Changing a minibinder against endoribonuclease L-PSP

The target is endoribonuclease L-PSP from Halobacteria.

Target sequence: MKRIISTSDAPEAIGAYSQATAAGDLLFSAGQIALTPEGEMLADEPVAVQTRQCLENIKAILESEGLSTQHVLKTTIYLDDIADFEEANEAYGEYFADNPPARSAFEVGALPKGAAVEIEAIATTE

Starting binder sequence: MRLVAYVMRREPNRFVVYVYRRSDDGKYVELAAVEIEVPATRRYLRVDADGLSPEEAVERAKELLAQ

The predicted pose of the binder on its target:
């Protein structure tokens, strides 16, 4: 049965999407840009700072379901500019040092609100 | 030095202060990442730390979080 996940500890979903959905033993997060739960957009800050905020948003969503980053199976990193990959990767590694999830990373044409990075995750609920 | 600190909450009451140096060409260099424990509910804080040392920037971050 599909569940809709919502927490005040991550940026409010404004529009036709949920912060995350789950069915069976899988959870799917919305793509997270560097928007704080309080509504501040960090688009002008360093890529590492934006990456950390994306991952803190994902972490908050997981924690609202009793999960942690250790439950993440797959991440996808969308970059406005592939030249930023190394900086994003270093910040990302702070969250996934042990038993890291599968990952895709690539450059896109544009991201919302001028973001440099967007990250989404698929996690196990078990 | 032209410094800025980014304070990000990792767990309740536990934060990391990332201290960056800003160069005149607009580049940022991360100088330090310091874990602190402060009873605060804020999740994110940007601290202007121009003219401070990295250690002073961390202390300023603690002061602002405690407000």
């Amino acid at each position: 049965m599909k569940r809709i996940i919502s927490t005040s500890d991550a940026p409010e979903a404004i529009g036709a999407y949920s912060q995350a959905t789950a069915a069976g033993d899988l959870l799917f997060s919305a793509g997270q840009i560097a928007l704080t739960p309080e509504g501040e957009m960090l688009a002008d800050e360093p890529v590492a700072v934006q990456t950390r905020q994306c991952l803190e948003n994902i972490k908050a969503i997981l924690e609202s379901e009793g999960l942690s980053t250790q439950h993440v199976l797959k991440t996808t990193i969308y970059l406005d500019d592939i030249a930023d990959f190394e900086e994003a990767n270093e910040a990302y590694g702070e969250y996934f040092a042990d038993n890291p999830p599968a990952r895709s990373a690539f450059e896109v044409g544009a991201l919302p609100k001028g973001a440099a990075v967007e990250i989404e995750a698929i996690a196990t609920t078990e | 030095m032209r410094l800025v600190a980014y304070v990000m909450r990792r767990e309740p009451n536990r934060f990391v202060v990332y201290v960056y140096r800003r160069s005149d060409d607009g580049k940022y260099v991360e100088l330090a990442a310091v874990e602190i424990e402060v009873p605060a509910t804020r999740r994110y804080l940007r601290v202007d730390a121009d003219g401070l040392s990295p250690e002073e920037a961390v202390e300023r971050a603690k002061e602002l979080l405690a407000q």

All structures and binding outcomes here are computer predictions, not measurements.

1. Changing the binder's tyrosine 44 to phenylalanine was predicted to boost binding. On strand 4, both rings rested against the target's Thr36, Glu40 and Leu42. The tyrosine hydroxyl had made no hydrogen bond to the target, so removing it may have spared the cost of burying a polar group. Elsewhere, the binder's Glu11 gained a salt bridge to target Lys59, and its Arg43 a backbone hydrogen bond to target Glu38. This design became the baseline, the one to build on and compare against.

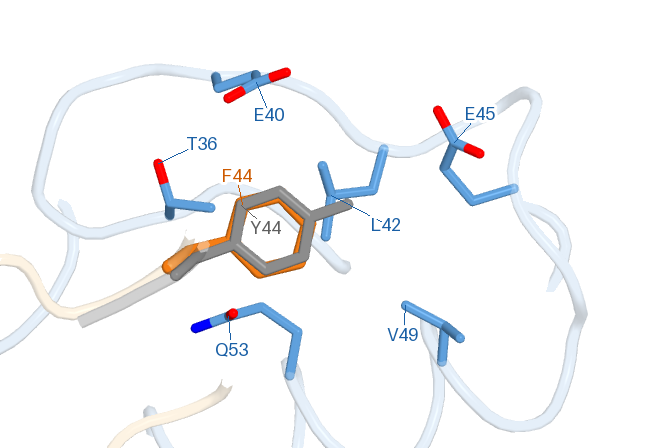
Tyrosine 44 to phenylalanine near target Thr36, Glu40 and Leu42, with the old side chain gray, the new one orange and target residues blue. Here and below, any dashes link polar atoms that lie close in one sampled model; the text follows the consensus of the predictions, so the two can differ.

2. Tyrosine 28 to phenylalanine was predicted to be tolerated, with no real gain or loss. This strand 3 residue leaned on the target's Pro46 with or without its hydroxyl, which suggested that the contact was mainly nonpolar. The baseline kept Tyr28.

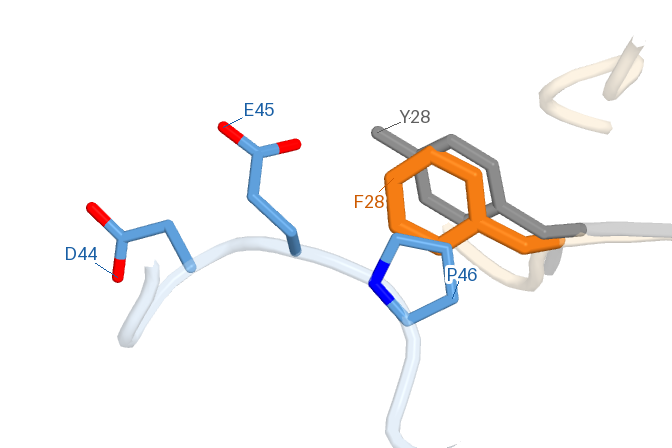
Tyrosine 28 to phenylalanine beside target Asp44, Glu45 and Pro46.

3. Tyrosine 6 to proline was expected to hurt badly. From strand 1, Tyr6 had hydrogen-bonded to the target's Glu45 and lain against Glu45, Pro46 and Val49. With proline, the binder could not be placed reliably. Proline lacks both the aromatic ring and the backbone NH used in strand pairing, so the binder's sheet may have suffered along with the contact. The change was dropped.

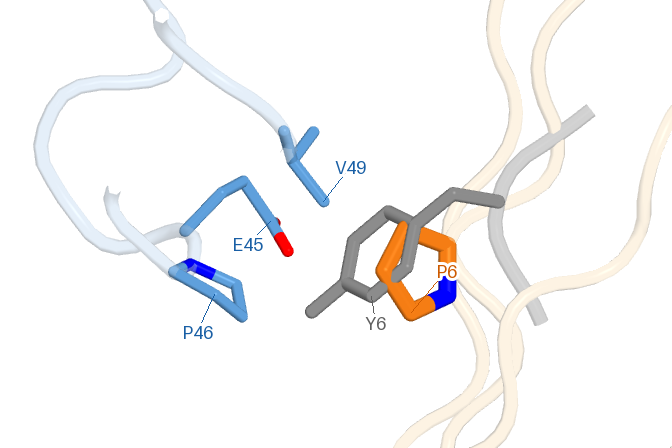
Tyrosine 6 to proline near target Glu45, Pro46 and Val49.

4. Swapping tyrosine 28 for leucine left predicted binding about the same. Leucine still reached the target's Pro46, so an aromatic ring seemed unnecessary here. The backbone hydrogen bond from binder Arg43 to target Glu38 disappeared at no evident cost, and the baseline stood.

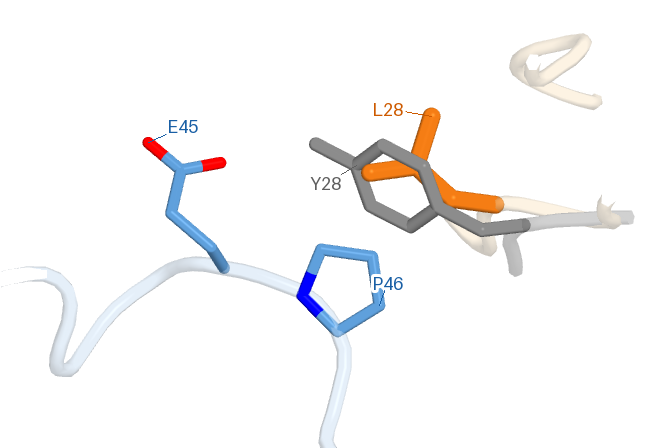
Tyrosine 28 to leucine next to target Glu45 and Pro46.

5. Arginine 10 to valine was predicted to diminish binding. Although it sat near the like-charged target Arg52, this strand 1 arginine had formed salt bridges with the target's Glu56 and Glu94, and had both touched and hydrogen-bonded to Tyr95. Short, uncharged valine kept only the backbone hydrogen bond to target Lys59. The links from binder Glu11 to Lys59 and binder Arg43 to Glu38 also went. The acidic patch appeared to reward a long, positive side chain, and Arg10 stayed.

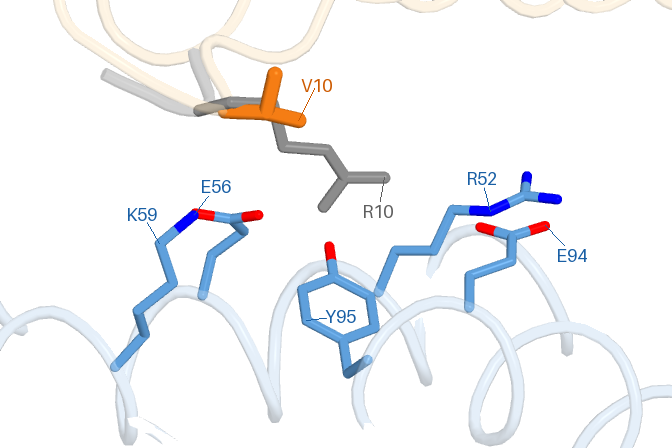
Arginine 10 to valine among target Arg52, Glu56, Lys59, Glu94 and Tyr95.

6. The change of phenylalanine 44 to asparagine was predicted to be severely damaging. The ring had covered the target's Thr36, Glu40 and Leu42, whereas the variant had no dependable binding position. A small polar amide was probably a poor substitute for a broad nonpolar face against leucine and the carbon atoms of its neighbors. Phe44 was retained.

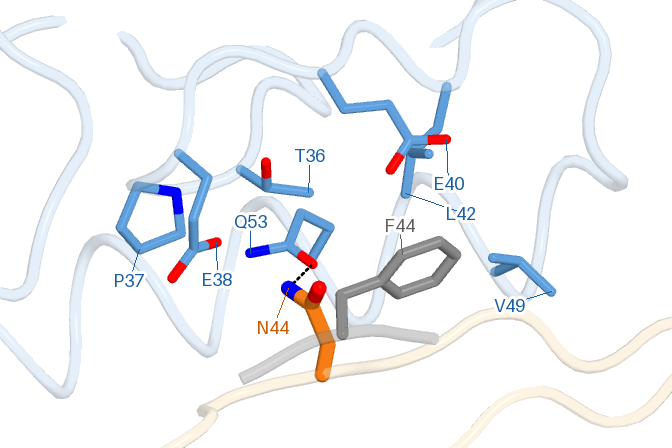
Phenylalanine 44 to asparagine, with target residues including Thr36, Glu40 and Leu42.

7. Together, tyrosine 18 to asparagine and phenylalanine 44 to valine were expected to hurt greatly. On strand 2, Tyr18 had rested against the target's Arg52 and hydrogen-bonded to Glu94, while Phe44 had covered the patch around target Leu42. Both replacements were much shorter and probably could not span the same gaps. No trustworthy complex emerged, and the blame could not be divided between them. Neither was kept.

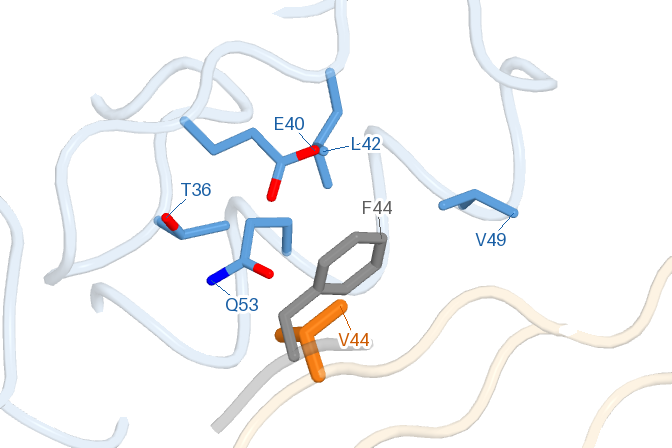
Phenylalanine 44 to valine, one of this trial's changes, near target Thr36, Glu40 and Leu42.

8. Methionine 8 to isoleucine, paired with arginine 43 to serine, was predicted to be advantageous. On strand 1, Met8 had touched the target's Arg52 and Gln53, while Ile8 touched Arg52 and Glu56 with a branched side chain of a kind that suits strands. In the loop, Ser43 gave up arginine's salt bridge to target Asp9. It kept the contact with Pro37 and the backbone hydrogen bond to Glu38, and added a side-chain hydrogen bond to Glu38. Binder Phe44 now also reached target Val49, while binder Glu11 lost its bridge to Lys59. Either change could have driven the gain, and both entered the baseline.

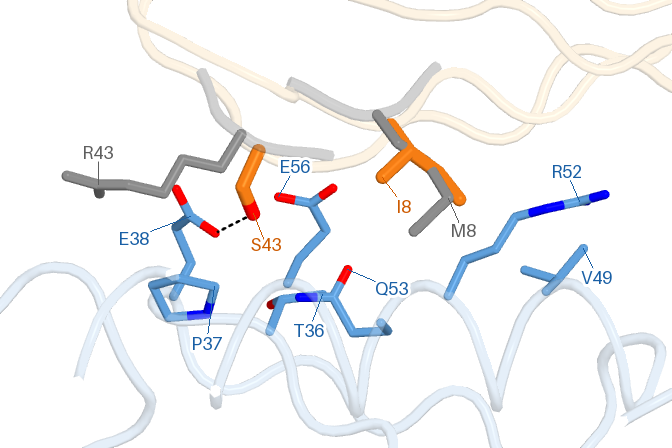
Arginine 43 to serine and methionine 8 to isoleucine, with target Pro37, Glu38, Arg52, Gln53 and Glu56.

9. Combining glutamate 30 to aspartate with serine 43 to asparagine was predicted to diminish binding sharply. From strand 3, Glu30 had formed a salt bridge with the target's Arg52, despite lying near the like-charged Glu94. Aspartate has the same charge but less reach, and asparagine might have fitted less well than serine against target Pro37 and Glu38. The variant's placement was too uncertain to check either idea, and the baseline was unchanged.

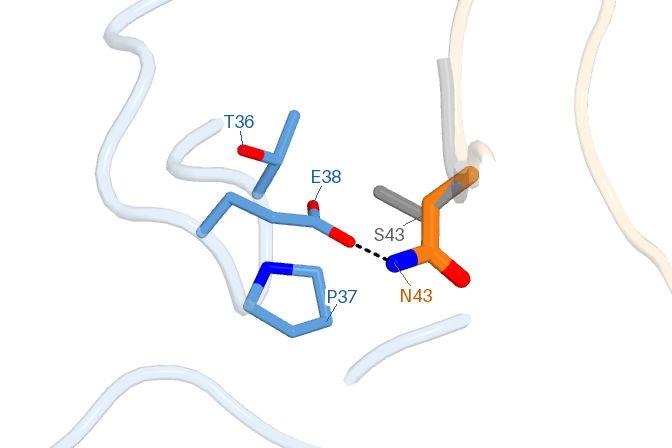
Serine 43 to asparagine, one of this trial's changes, beside target Thr36, Pro37 and Glu38.

10. Arginine 10 to glutamate plus phenylalanine 44 to tyrosine was predicted to be very damaging. Arg10 had paired with the target's Glu56, and Phe44 had contacted target Thr36, Glu40, Leu42 and Val49; the variant had no credible docked arrangement. Putting a negative charge near Glu56 and Glu94 was the likelier culprit, since the starting design had accommodated Tyr44, but the trial did not separate the changes. Both were discarded.

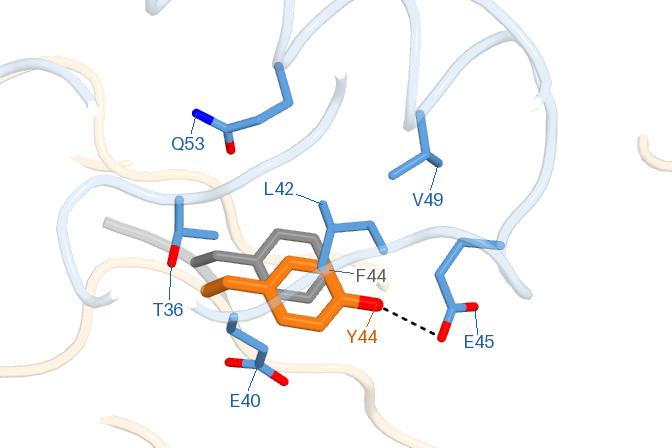
Phenylalanine 44 to tyrosine, one of this trial's changes, near target Thr36, Glu40, Leu42 and Val49.

11. On its own, serine 43 to valine was expected to hurt. Valine touched the target's Pro37 and Glu38, but the side-chain and backbone hydrogen bonds to Glu38 both vanished. Because the backbone bond had been lost harmlessly in trial 4, the serine hydroxyl looked like the more important loss, though valine's branching may also have mattered. Ser43 remained.

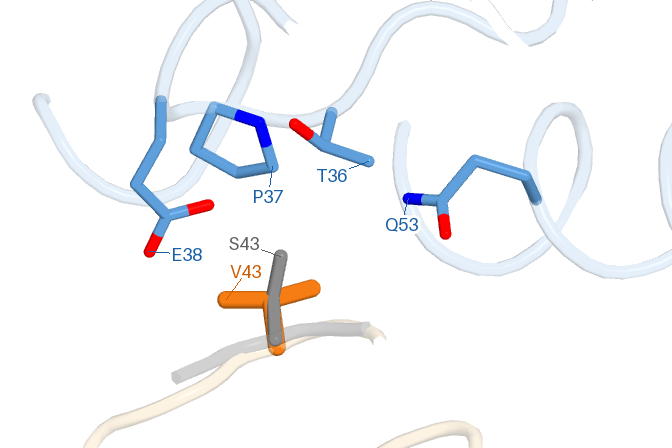
Serine 43 to valine against target Pro37 and Glu38.

12. Arginine 42 to asparagine was predicted to be tolerated, without improving on the baseline. Either side chain in this loop position only grazed the target's Glu38. The salt bridge from binder Glu11 to target Lys59 returned with no evident benefit, which suggested that it counted for little. The change was not adopted.

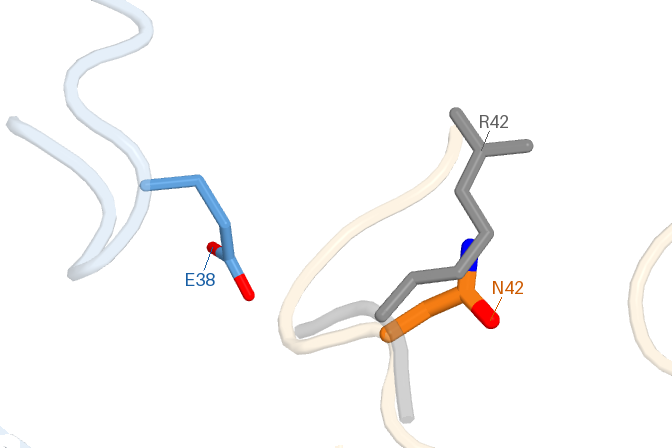
Arginine 42 to asparagine near target Glu38.

13. Arginine 42 to glutamine was expected neither to help nor to hurt. Contact with the target's Glu38 remained marginal. As with asparagine, removing the positive charge seemed to cost nothing, presumably because Arg42 had never formed a salt bridge there. The baseline kept its arginine.

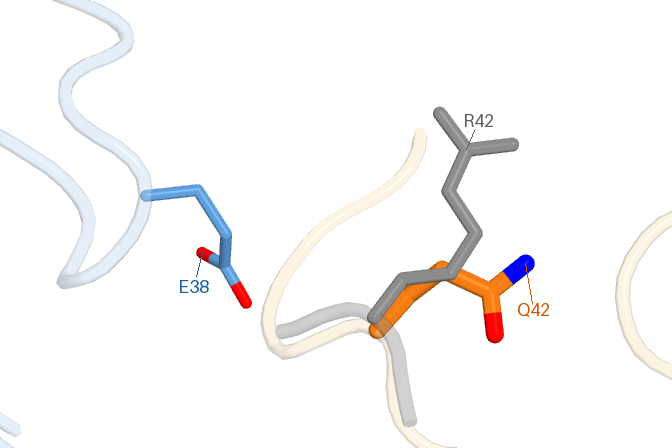
Glutamine in place of arginine 42, near target Glu38.

14. Tyrosine 6 to phenylalanine, made along with arginine 10 to tryptophan, was predicted to diminish binding heavily. Phe6 still lay against the target's Glu45, Pro46 and Val49, but had no hydroxyl to bond with Glu45. Trp10 kept the backbone bond to target Lys59 while losing the Glu56 salt bridge and the Tyr95 contact, much as valine had. Binder Tyr18 also lost its hydrogen bond to target Glu94, and binder Tyr20 its contact with Pro46. The lost polar interactions plausibly explained the drop, though each change's share was unknown. Neither went forward.

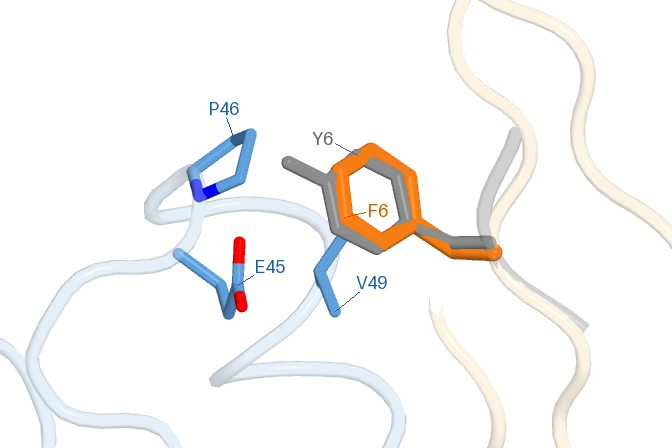
Tyrosine 6 to phenylalanine, one of this trial's changes, against target Glu45, Pro46 and Val49.

15. Replacing phenylalanine 44 with methionine was expected to hurt a great deal. The ring had spanned the target's Thr36, Glu40, Leu42 and Val49, and without it the binder's position became unreliable. Methionine is sizeable and nonpolar, so hydrophobicity alone appeared insufficient, and the site probably needed a flat, rigid ring. Phe44 stayed.

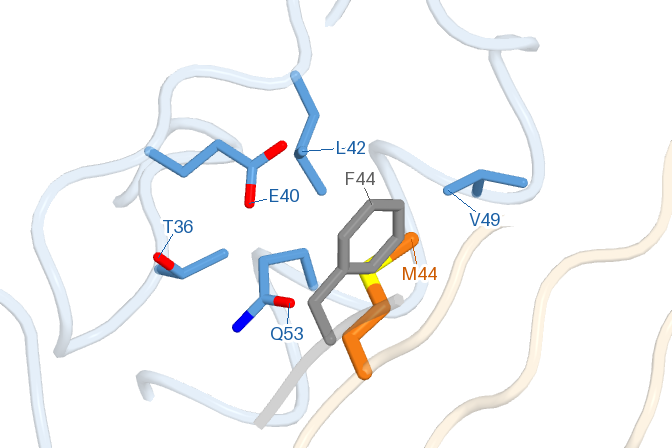
Phenylalanine 44 to methionine among target Thr36, Glu40, Leu42 and Val49.

16. Tyrosine 28 to methionine was predicted to boost binding. Methionine touched the target's Pro46, just as tyrosine, phenylalanine and leucine had, so the contacts did not explain the gain. Its flexible chain may simply have fitted the proline better. This change joined the baseline.

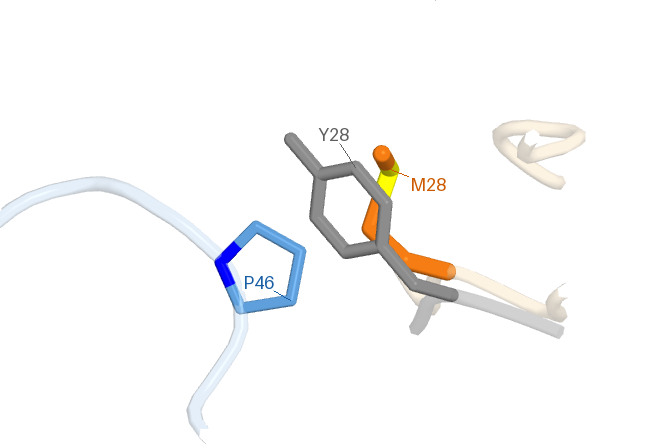
Tyrosine 28 to methionine beside target Pro46.

The best design was the one from trial 16, carrying Ile8, Met28, Ser43 and Phe44. It had a confidently modelled interface and was predicted to bind far better than the starting binder.

Final binder sequence: MRLVAYVIRREPNRFVVYVYRRSDDGKMVELAAVEIEVPATRSFLRVDADGLSPEEAVERAKELLAQ

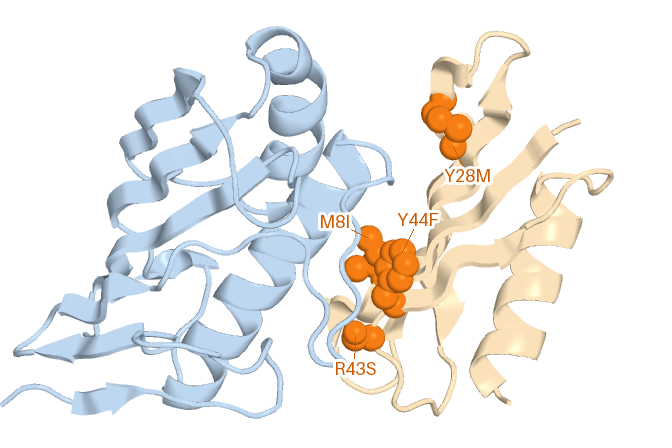
The whole final complex, with the target pale blue, the binder pale orange and the side chains that differ from the start as orange spheres.

For this target, the predictions favored an aromatic ring at binder position 44, preferably phenylalanine, over target Thr36, Glu40, Leu42 and Val49. They favored a long, positive side chain at binder position 10, where arginine reached target Glu56, Glu94 and Tyr95, and tyrosine at position 6, against target Glu45, Pro46 and Val49. Serine's small hydroxyl-bearing side chain suited binder position 43 beside target Glu38. Methionine did best at position 28, over target Pro46, while position 42 accepted each polar residue tried.

The binder's Ile8, Tyr18, Tyr20 and Glu30 surrounded target Arg52, and its Arg46 paired with target Glu45. These nonpolar, aromatic and charged partners belonged to the favored interface, but none was tested alone. The predictions argued against nonaromatic residues at binder position 44, losing the positive charge at 10, proline at 6 and valine at 43.